# A minibinder for a Bacteroidales single-stranded DNA-binding protein

The binder covers a patch of β-strands and an adjoining loop on the target, a single-stranded DNA-binding protein from Bacteroidales. This surface mixes aromatic rings with positive and negative side chains.

Target: MKKFENTFAVSGFVGRDAEIRQFANTSVARFSMAVGRTEKSGDESTRISAFMNIEAWRKNEKAESFDILTKGSLITVEGHFKPEEWTDADGVKHNRVILVATRFYPTADKEQKAEKQEKES

Starting binder: GIERLIRRLYEIYSLDELQRKVYRIHLRIEDEIDGAFYYGDGNNGRPLSPRLRRERDEAMRIAEIRYQRLLRLVRRVYRELEAARAAA

Backbone model:
């Protein structure tokens, strides 16, 4: 049986501290990341095109993992798109895509990348 | 009213599930507020004037207050129904 792909991975700086809400058994963190297009044209300036909102869900006992979601942190997020459609009170239909993080972690710096590359070779 | 609806939803959703649905609705309300301020009246996504930013922030604050009140009501109703079920 064929499965359809629905994944994304991005790295970038967190734009603001995550807004964390706790529910009976689960917690959500909503944060923004600077997500943009990087052009390898040889010109210097990389422009951030937009901040995009991302949400992550964890059981309450694992919500400490949200502690890295602070403004200015450089993180990598892996996740999937969740489509959402609804009709508001005025009868207007809305369609949007929610970015759901399943994994998130600090982005390794150059020294850590060099050490990992040495181990792989 | 709203309390009667919550009592009906207790038979369908766990507390966690209902809290998550209420949160999703709250996010939609926030999106509607920003949509009205940033794209209404020909603003076309430009930064808000200091006056409009204050009005937008006030609308967000009111929405947050209403959301928190609803969550407290949900928690209270579920607590009462759980207690009643345990006593039966």
């Amino acid at each position: 049986m064929k499965k359809f792909e629905n994944t994304f991975a991005v790295s970038g700086f967190v734009g603001r501290d995550a807004e964390i809400r706790q529910f009976a058994n689960t917690s959500v963190a909503r944060f923004s990341m600077a997500v943009g297009r990087t052009e390898k044209s040889g010109d210097e300036s990389t422009r951030i095109s937009a901040f995009m909102n991302i949400e992550a869900w964890r059981k309450n006992e694992k919500a400490e993992s949200f502690d890295i979601l602070t403004k200015g942190s450089l993180i990598t997020v892996e996740g999937h798109f969740k489509p959402e459609e609804w009709t508001d009170a005025d009868g207007v239909k809305h369609n949007r895509v929610i970015l759901v993080a399943t994994r998130f972690y600090p982005t390794a710096d150059k020294e850590q990348k060099a050490e990992k590359q040495e181990k792989e070779s | 009213g709203i309390e009667r609806l919550i009592r009906r939803l207790y038979e369908i959703y766990s507390l966690d599930e209902l809290q998550r649905k209420v949160y999703r609705i709250h996010l939609r309300i926030e999106d509607e507020i920003d949509g009205a301020f940033y794209y209404g009246d020909g603003n076309n996504g430009r930064p808000l004037s200091p006056r409009l930013r204050r009005e937008r922030d006030e609308a967000m604050r009111i929405a947050e207050i209403r959301y928190q009140r609803l969550l407290r009501l949900v928690r209270r109703v579920y607590r009462e129904l759980e207690a009643a079920r345990a006593a039966a």

All structures and binding outcomes here are computed, and none has been measured. Each trial mutates the working design, the best so far, and is compared with it. Mutations always refer to the binder.

The binder's helix 2 runs from the target's F23–N25 loop, past R30 and W57, to E84, W86 and R96. Helix 3 meets target R21.

## Along helix 2

Trial 1. Is L27T+E58R predicted to improve binding?

Result: No, it is a large regression. Binder L27 rests against target R30, while E58, in helix 3, has no steady contact. The variant cannot be placed reliably on the target, so the effects of the shorter side chain and the reversed charge remain unclear.

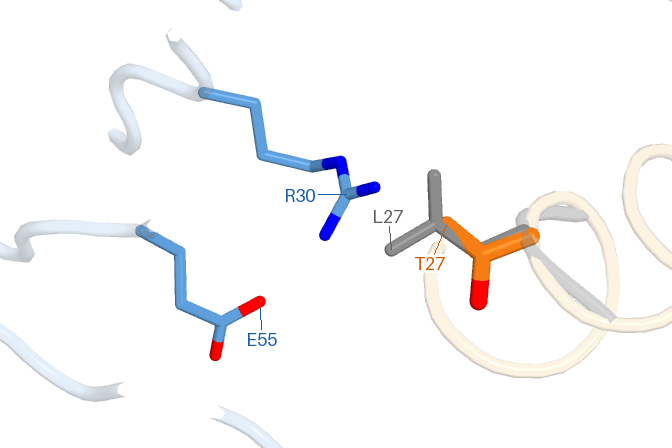
L27T near target R30 and E55, overlaid on the earlier pose, with the old side chain gray, the new one orange and target residues blue. In every panel, a dashed line is a polar contact in that particular model; the text goes by what most predictions agree on, which may be fewer bonds.

Trial 2. Would D16E+E30L be expected to bind less well?

Result: Yes, much less well. Binder D16 hydrogen-bonds to the backbone of target A24, N25 and T26, and to the T26 side chain; binder E30 only grazes target R21. No dependable pose remains. Glutamate keeps the charge, but its extra carbon may overshoot those closely spaced partners.

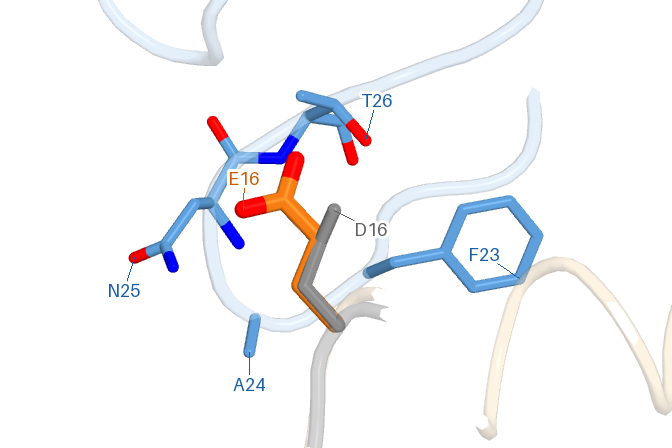
D16E overlaid on the earlier pose, beside target A24, N25 and T26.

Trial 3. Before ordering L15M+R28E, should we expect it to hurt binding?

Result: Yes, predicted binding suffers badly. Binder L15 touches target A24, and R28 lies against target W86 while forming a salt bridge with E84. The variant's placement is uncertain, but a glutamate at 28 could plausibly repel E84.

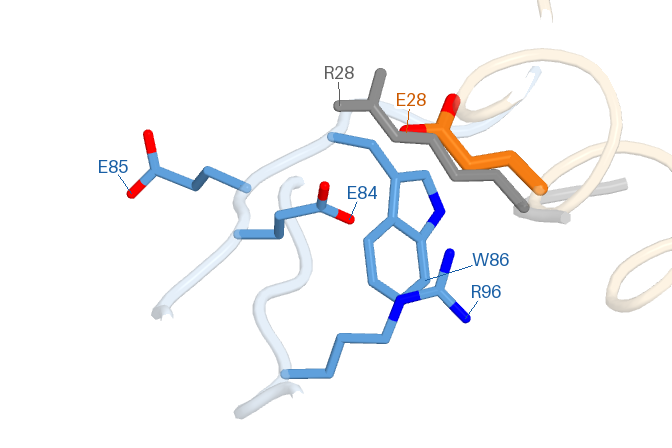
R28E with target E84, W86 and R96.

Trial 4. Does R28E+E64R lose predicted affinity?

Result: Yes, a great deal. Both mutations reverse a charge in a salt bridge: binder R28 pairs with target E84, and binder E64 with target R21. Two attractions may become repulsions, which would fit the lack of a credible pose.

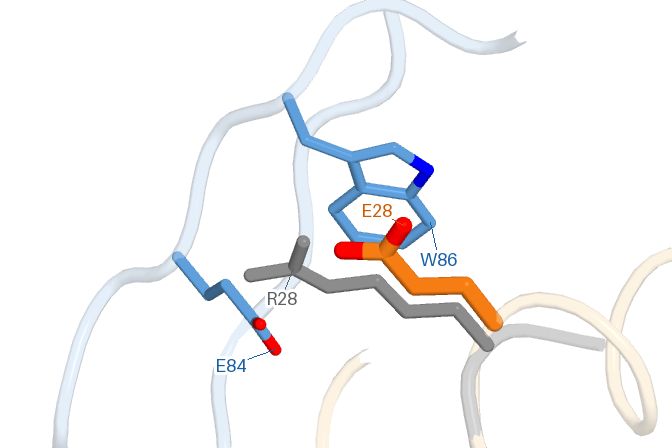
R28E overlaid on the earlier pose, near target E84 and W86.

## The target's loop and its neighbors

Trial 5. Should we expect L15V+Q19R to boost binding?

Result: No, expect a steep decline. Binder L15 and Q19 both meet target A24, with Q19 hydrogen-bonding to its backbone and also touching F23. The model finds no convincing arrangement for the variant. Valine may fall short of the loop, or arginine may be unable to replace the hydrogen bond.

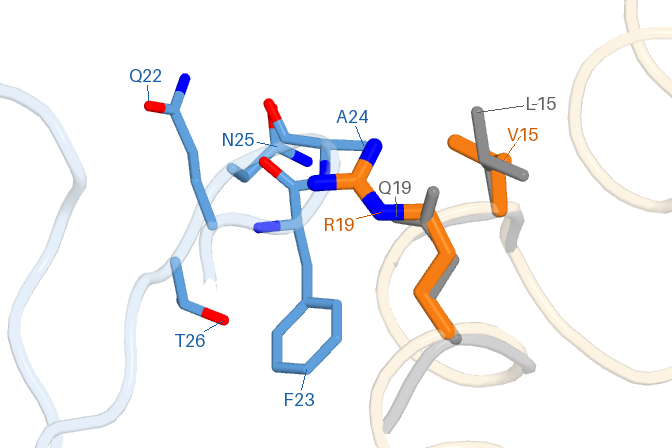
Q19R and L15V overlaid on the earlier pose, by target F23 and A24.

Trial 6. What is the net predicted effect of E64N+Y67F?

Result: A large loss. Both helix 3 residues meet target R21, E64 through a salt bridge and Y67 through packing. The mutations remove a charge and a hydroxyl, and the pose becomes unreliable. Neither can be blamed separately.

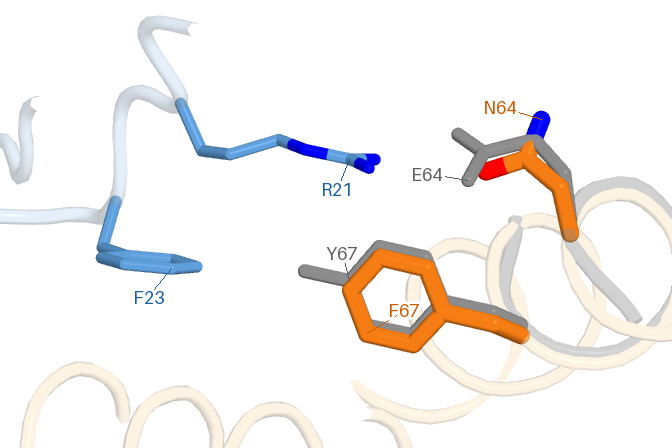
Y67F and E64N overlaid on the earlier pose, near target R21 and F23.

Trial 7. Does D16S+Y67S represent a predicted improvement?

Result: No, a major regression, without a trustworthy pose. Serine is probably too short to reproduce binder D16's hydrogen bonds to the target loop, and at 67 it removes the ring beside target R21. Both replacements of D16 accompany losses, suggesting that aspartate's length and charge matter together.

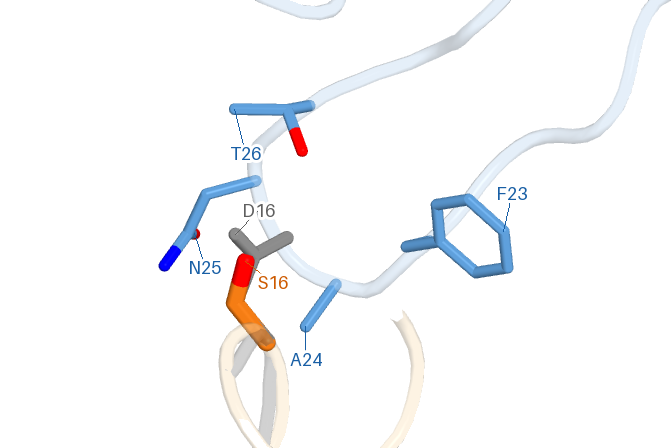
D16S overlaid on the earlier pose, beside target A24, N25 and T26.

Trial 8. Would E11L+R20Q be expected to bind less well?

Result: No, it is predicted to bind better and becomes the working design. Like the arginine it replaces, binder Q20 nestles against target F23 and W57, and its amide adds a hydrogen bond to T26. That may explain the gain, although position 11 in helix 1, without steady contact before or after, could contribute indirectly. Binder D16 loses its packing against target T26, as does binder Y67 against R21.

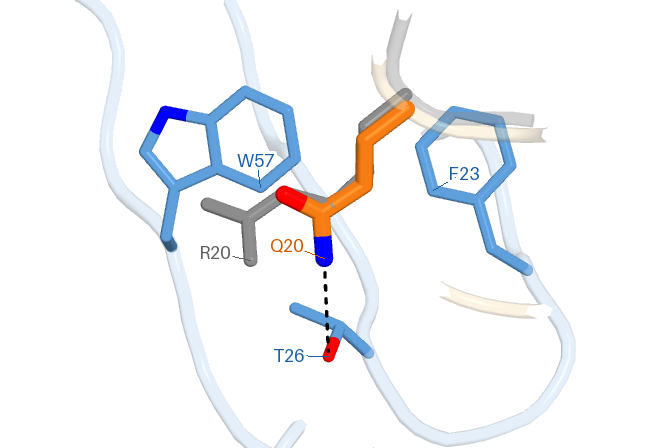
R20Q with target F23, T26 and W57.

Trial 9. Before L15R+N44K goes on the order sheet, is it predicted to hurt binding?

Result: Yes, severely. Binder R15 touches target A24 as leucine does, and position 44, in a binder loop, has no steady contact either way. The pose shifts, but these contacts do not explain the loss.

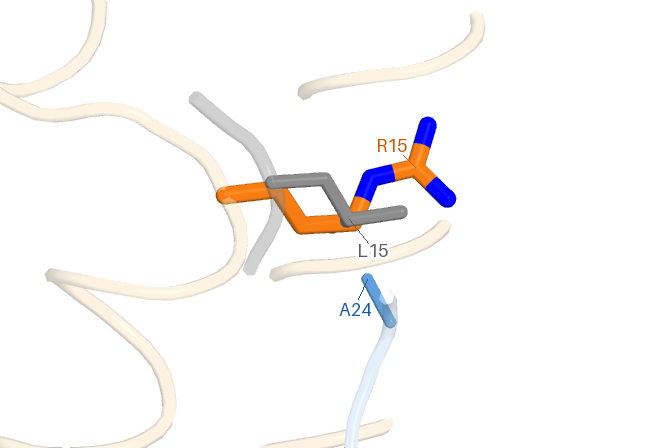
L15R beside target A24.

## The strand surface

Trial 10. Does R24A+E64I lose affinity in the model?

Result: Yes, heavily, and no clear pose emerges. Binder R24 forms a salt bridge with target E55 and leans against E84, while binder E64 pairs with target R21. Nonpolar replacements can make neither salt bridge, a plausible source of the loss.

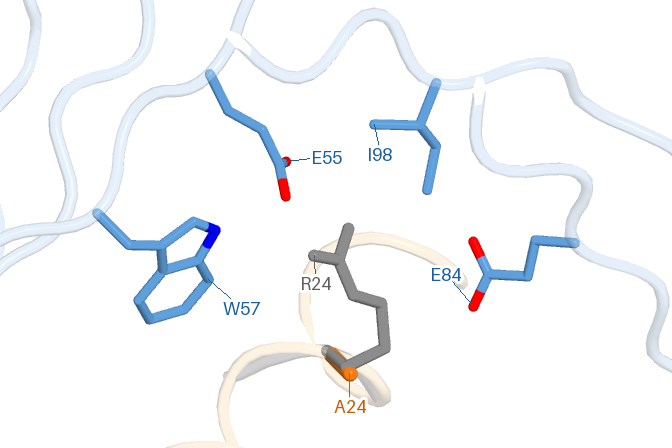
R24A overlaid on the earlier pose, near target E55, W57 and E84.

Trial 11. Should we expect Y23L+L27T to strengthen binding?

Result: No, expect a sharp drop. Binder Y23 sits among target R21, F23, V28 and R30, with L27 also against R30. The variant's position is unresolved. Leucine lacks tyrosine's broad ring and hydroxyl, so it may fill this central site poorly.

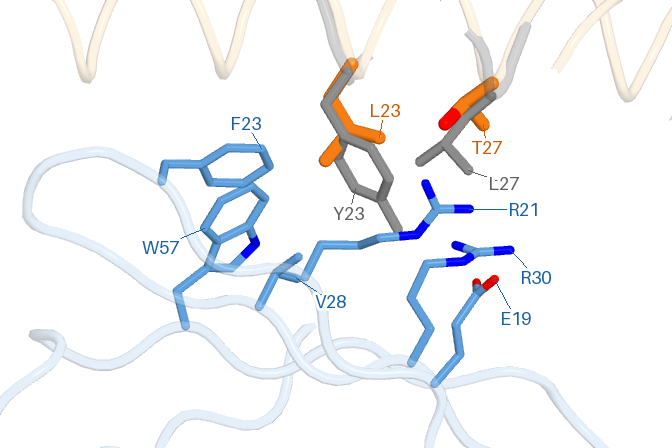
Y23L and L27T overlaid on the earlier pose, among target R21, F23, V28 and R30.

Trial 12. What is the net computed effect of Q19K+R28I?

Result: A large loss, with no reliable placement. Lysine cannot accept a hydrogen bond from the target's A24 backbone as binder Q19 may, and isoleucine cannot replace binder R28's salt bridge to target E84. Either could be responsible.

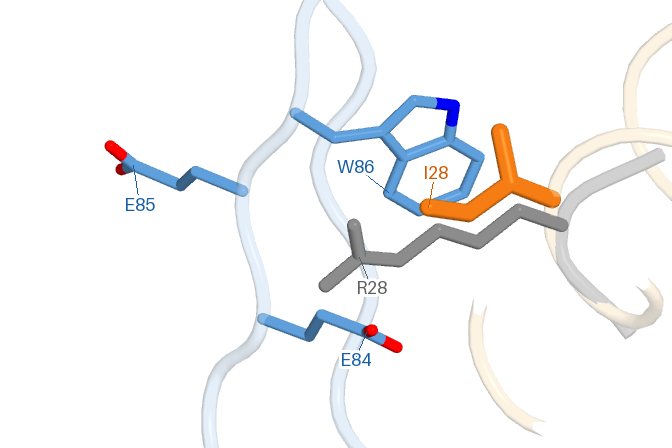
R28I overlaid on the earlier pose, near target E84 and W86.

## From the loop to W86

Trial 13. Is Q19E+E64Q an improvement in predicted binding?

Result: No, it is about the same, and the working design stays. Binder E19 keeps the contact with target F23 and the hydrogen bond to the A24 backbone. Binder Q64 merely brushes target R21, so that salt bridge appears dispensable here, though the two mutations could offset each other.

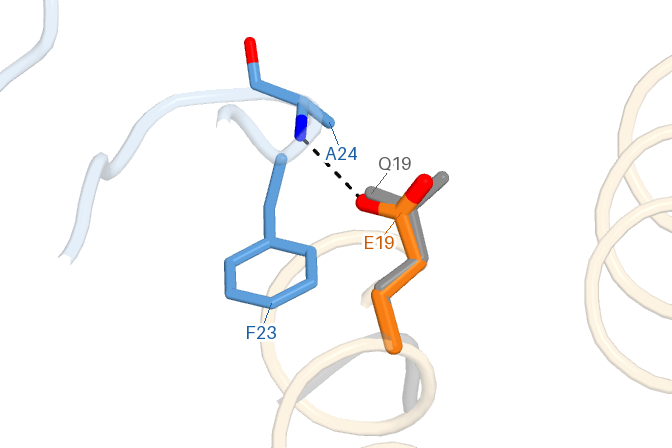
Q19E with target F23 and A24.

Trial 14. Would Y23A+D31N be predicted to bind less well?

Result: Yes, far less well, and its pose is indeterminate. Alanine strips away binder Y23's central ring, while asparagine neutralizes binder D31, which touches target W86 and forms a salt bridge with R96. Both replacements of Y23 accompany large losses, pointing to the ring without isolating it.

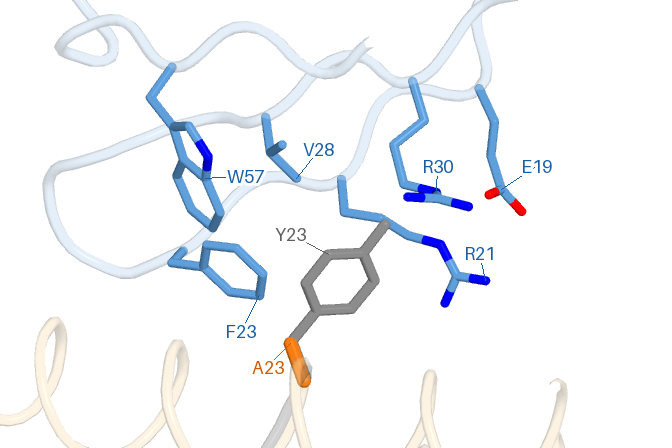
Y23A overlaid on the earlier pose, among target R21, F23, V28, R30 and W57.

Trial 15. Before ordering Q19E+G35L, should we expect binding to suffer?

Result: No, the pair is predicted to help and joins the working design. Binder E19 again preserves the contacts with target F23 and A24. Position 35 has no steady contact before or after, though leucine may stabilize helix 2 better than glycine.

Elsewhere, binder R24 gains contact with target I98, and binder R75 hydrogen-bonds to the target's Q22 backbone. Binder E32 is no longer close to the like-charged target D88. These adjustments may contribute to the gain.

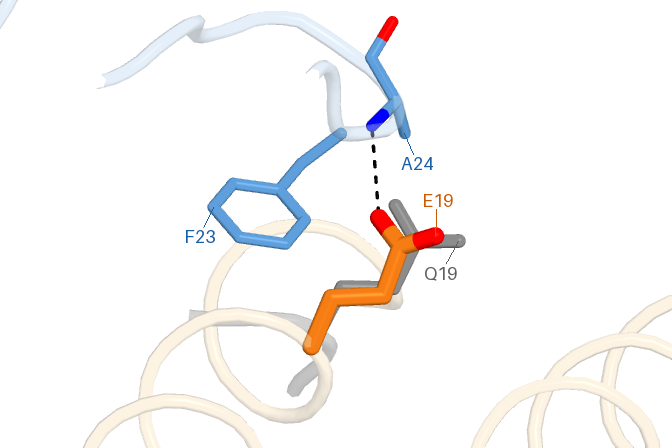
Q19E beside target F23 and A24.

Trial 16. Does L27T+D31A lose predicted affinity?

Result: No, it gains affinity in the model and is carried forward. Binder T27 trades leucine's contact with target R30 for hydrogen bonds to R96, one through the backbone. Binder D31 by now only skims target R96, and its replacement, alanine, fits against W86.

Binder Y23 gains a hydrogen bond to target R30 and contact with W57. Binder R24 gains a salt bridge to target E84, leaving behind I98 and the like-charged R30. L27T accompanies large losses in trials 1 and 11, so its value probably depends on context; perhaps the small A31 gives target R96 room to reach it.

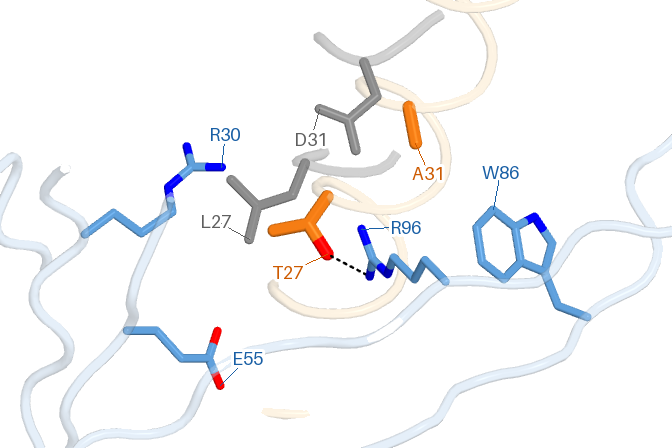
L27T and D31A with target R30, E55, W86 and R96.

## What this target wants

The best design carries E11L+Q19E+R20Q+L27T+D31A+G35L. It is predicted to bind far better than the starting binder, with a confidently modelled interface.

Final binder: GIERLIRRLYLIYSLDELEQKVYRIHTRIEAEIDLAFYYGDGNNGRPLSPRLRRERDEAMRIAEIRYQRLLRLVRRVYRELEAARAAA

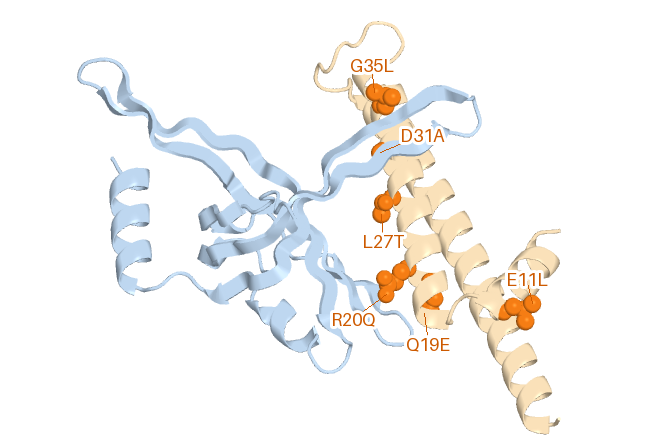
The final complex, with the target pale blue, the binder pale orange and side chains that differ from the start as orange spheres.

Because every trial pairs two mutations, preferences at single positions are inferences. At the target's loop, the predictions favor binder L15 against A24, D16 for its network of hydrogen bonds, glutamate or glutamine at 19, and Q20 between target T26 and W57.

Across the strands, they favor an aromatic binder Y23 at the center and arginines at 24 and 28 for target E55 and E84. They also favor the small pair T27 and A31, facing target R96 and W86. Binder E64 complements target R21, although glutamine is tolerated alongside E19.

The predictions argue against resizing D16, shrinking Y23, putting a positive charge at 15 or 19, and removing the positive charge at 24 or 28.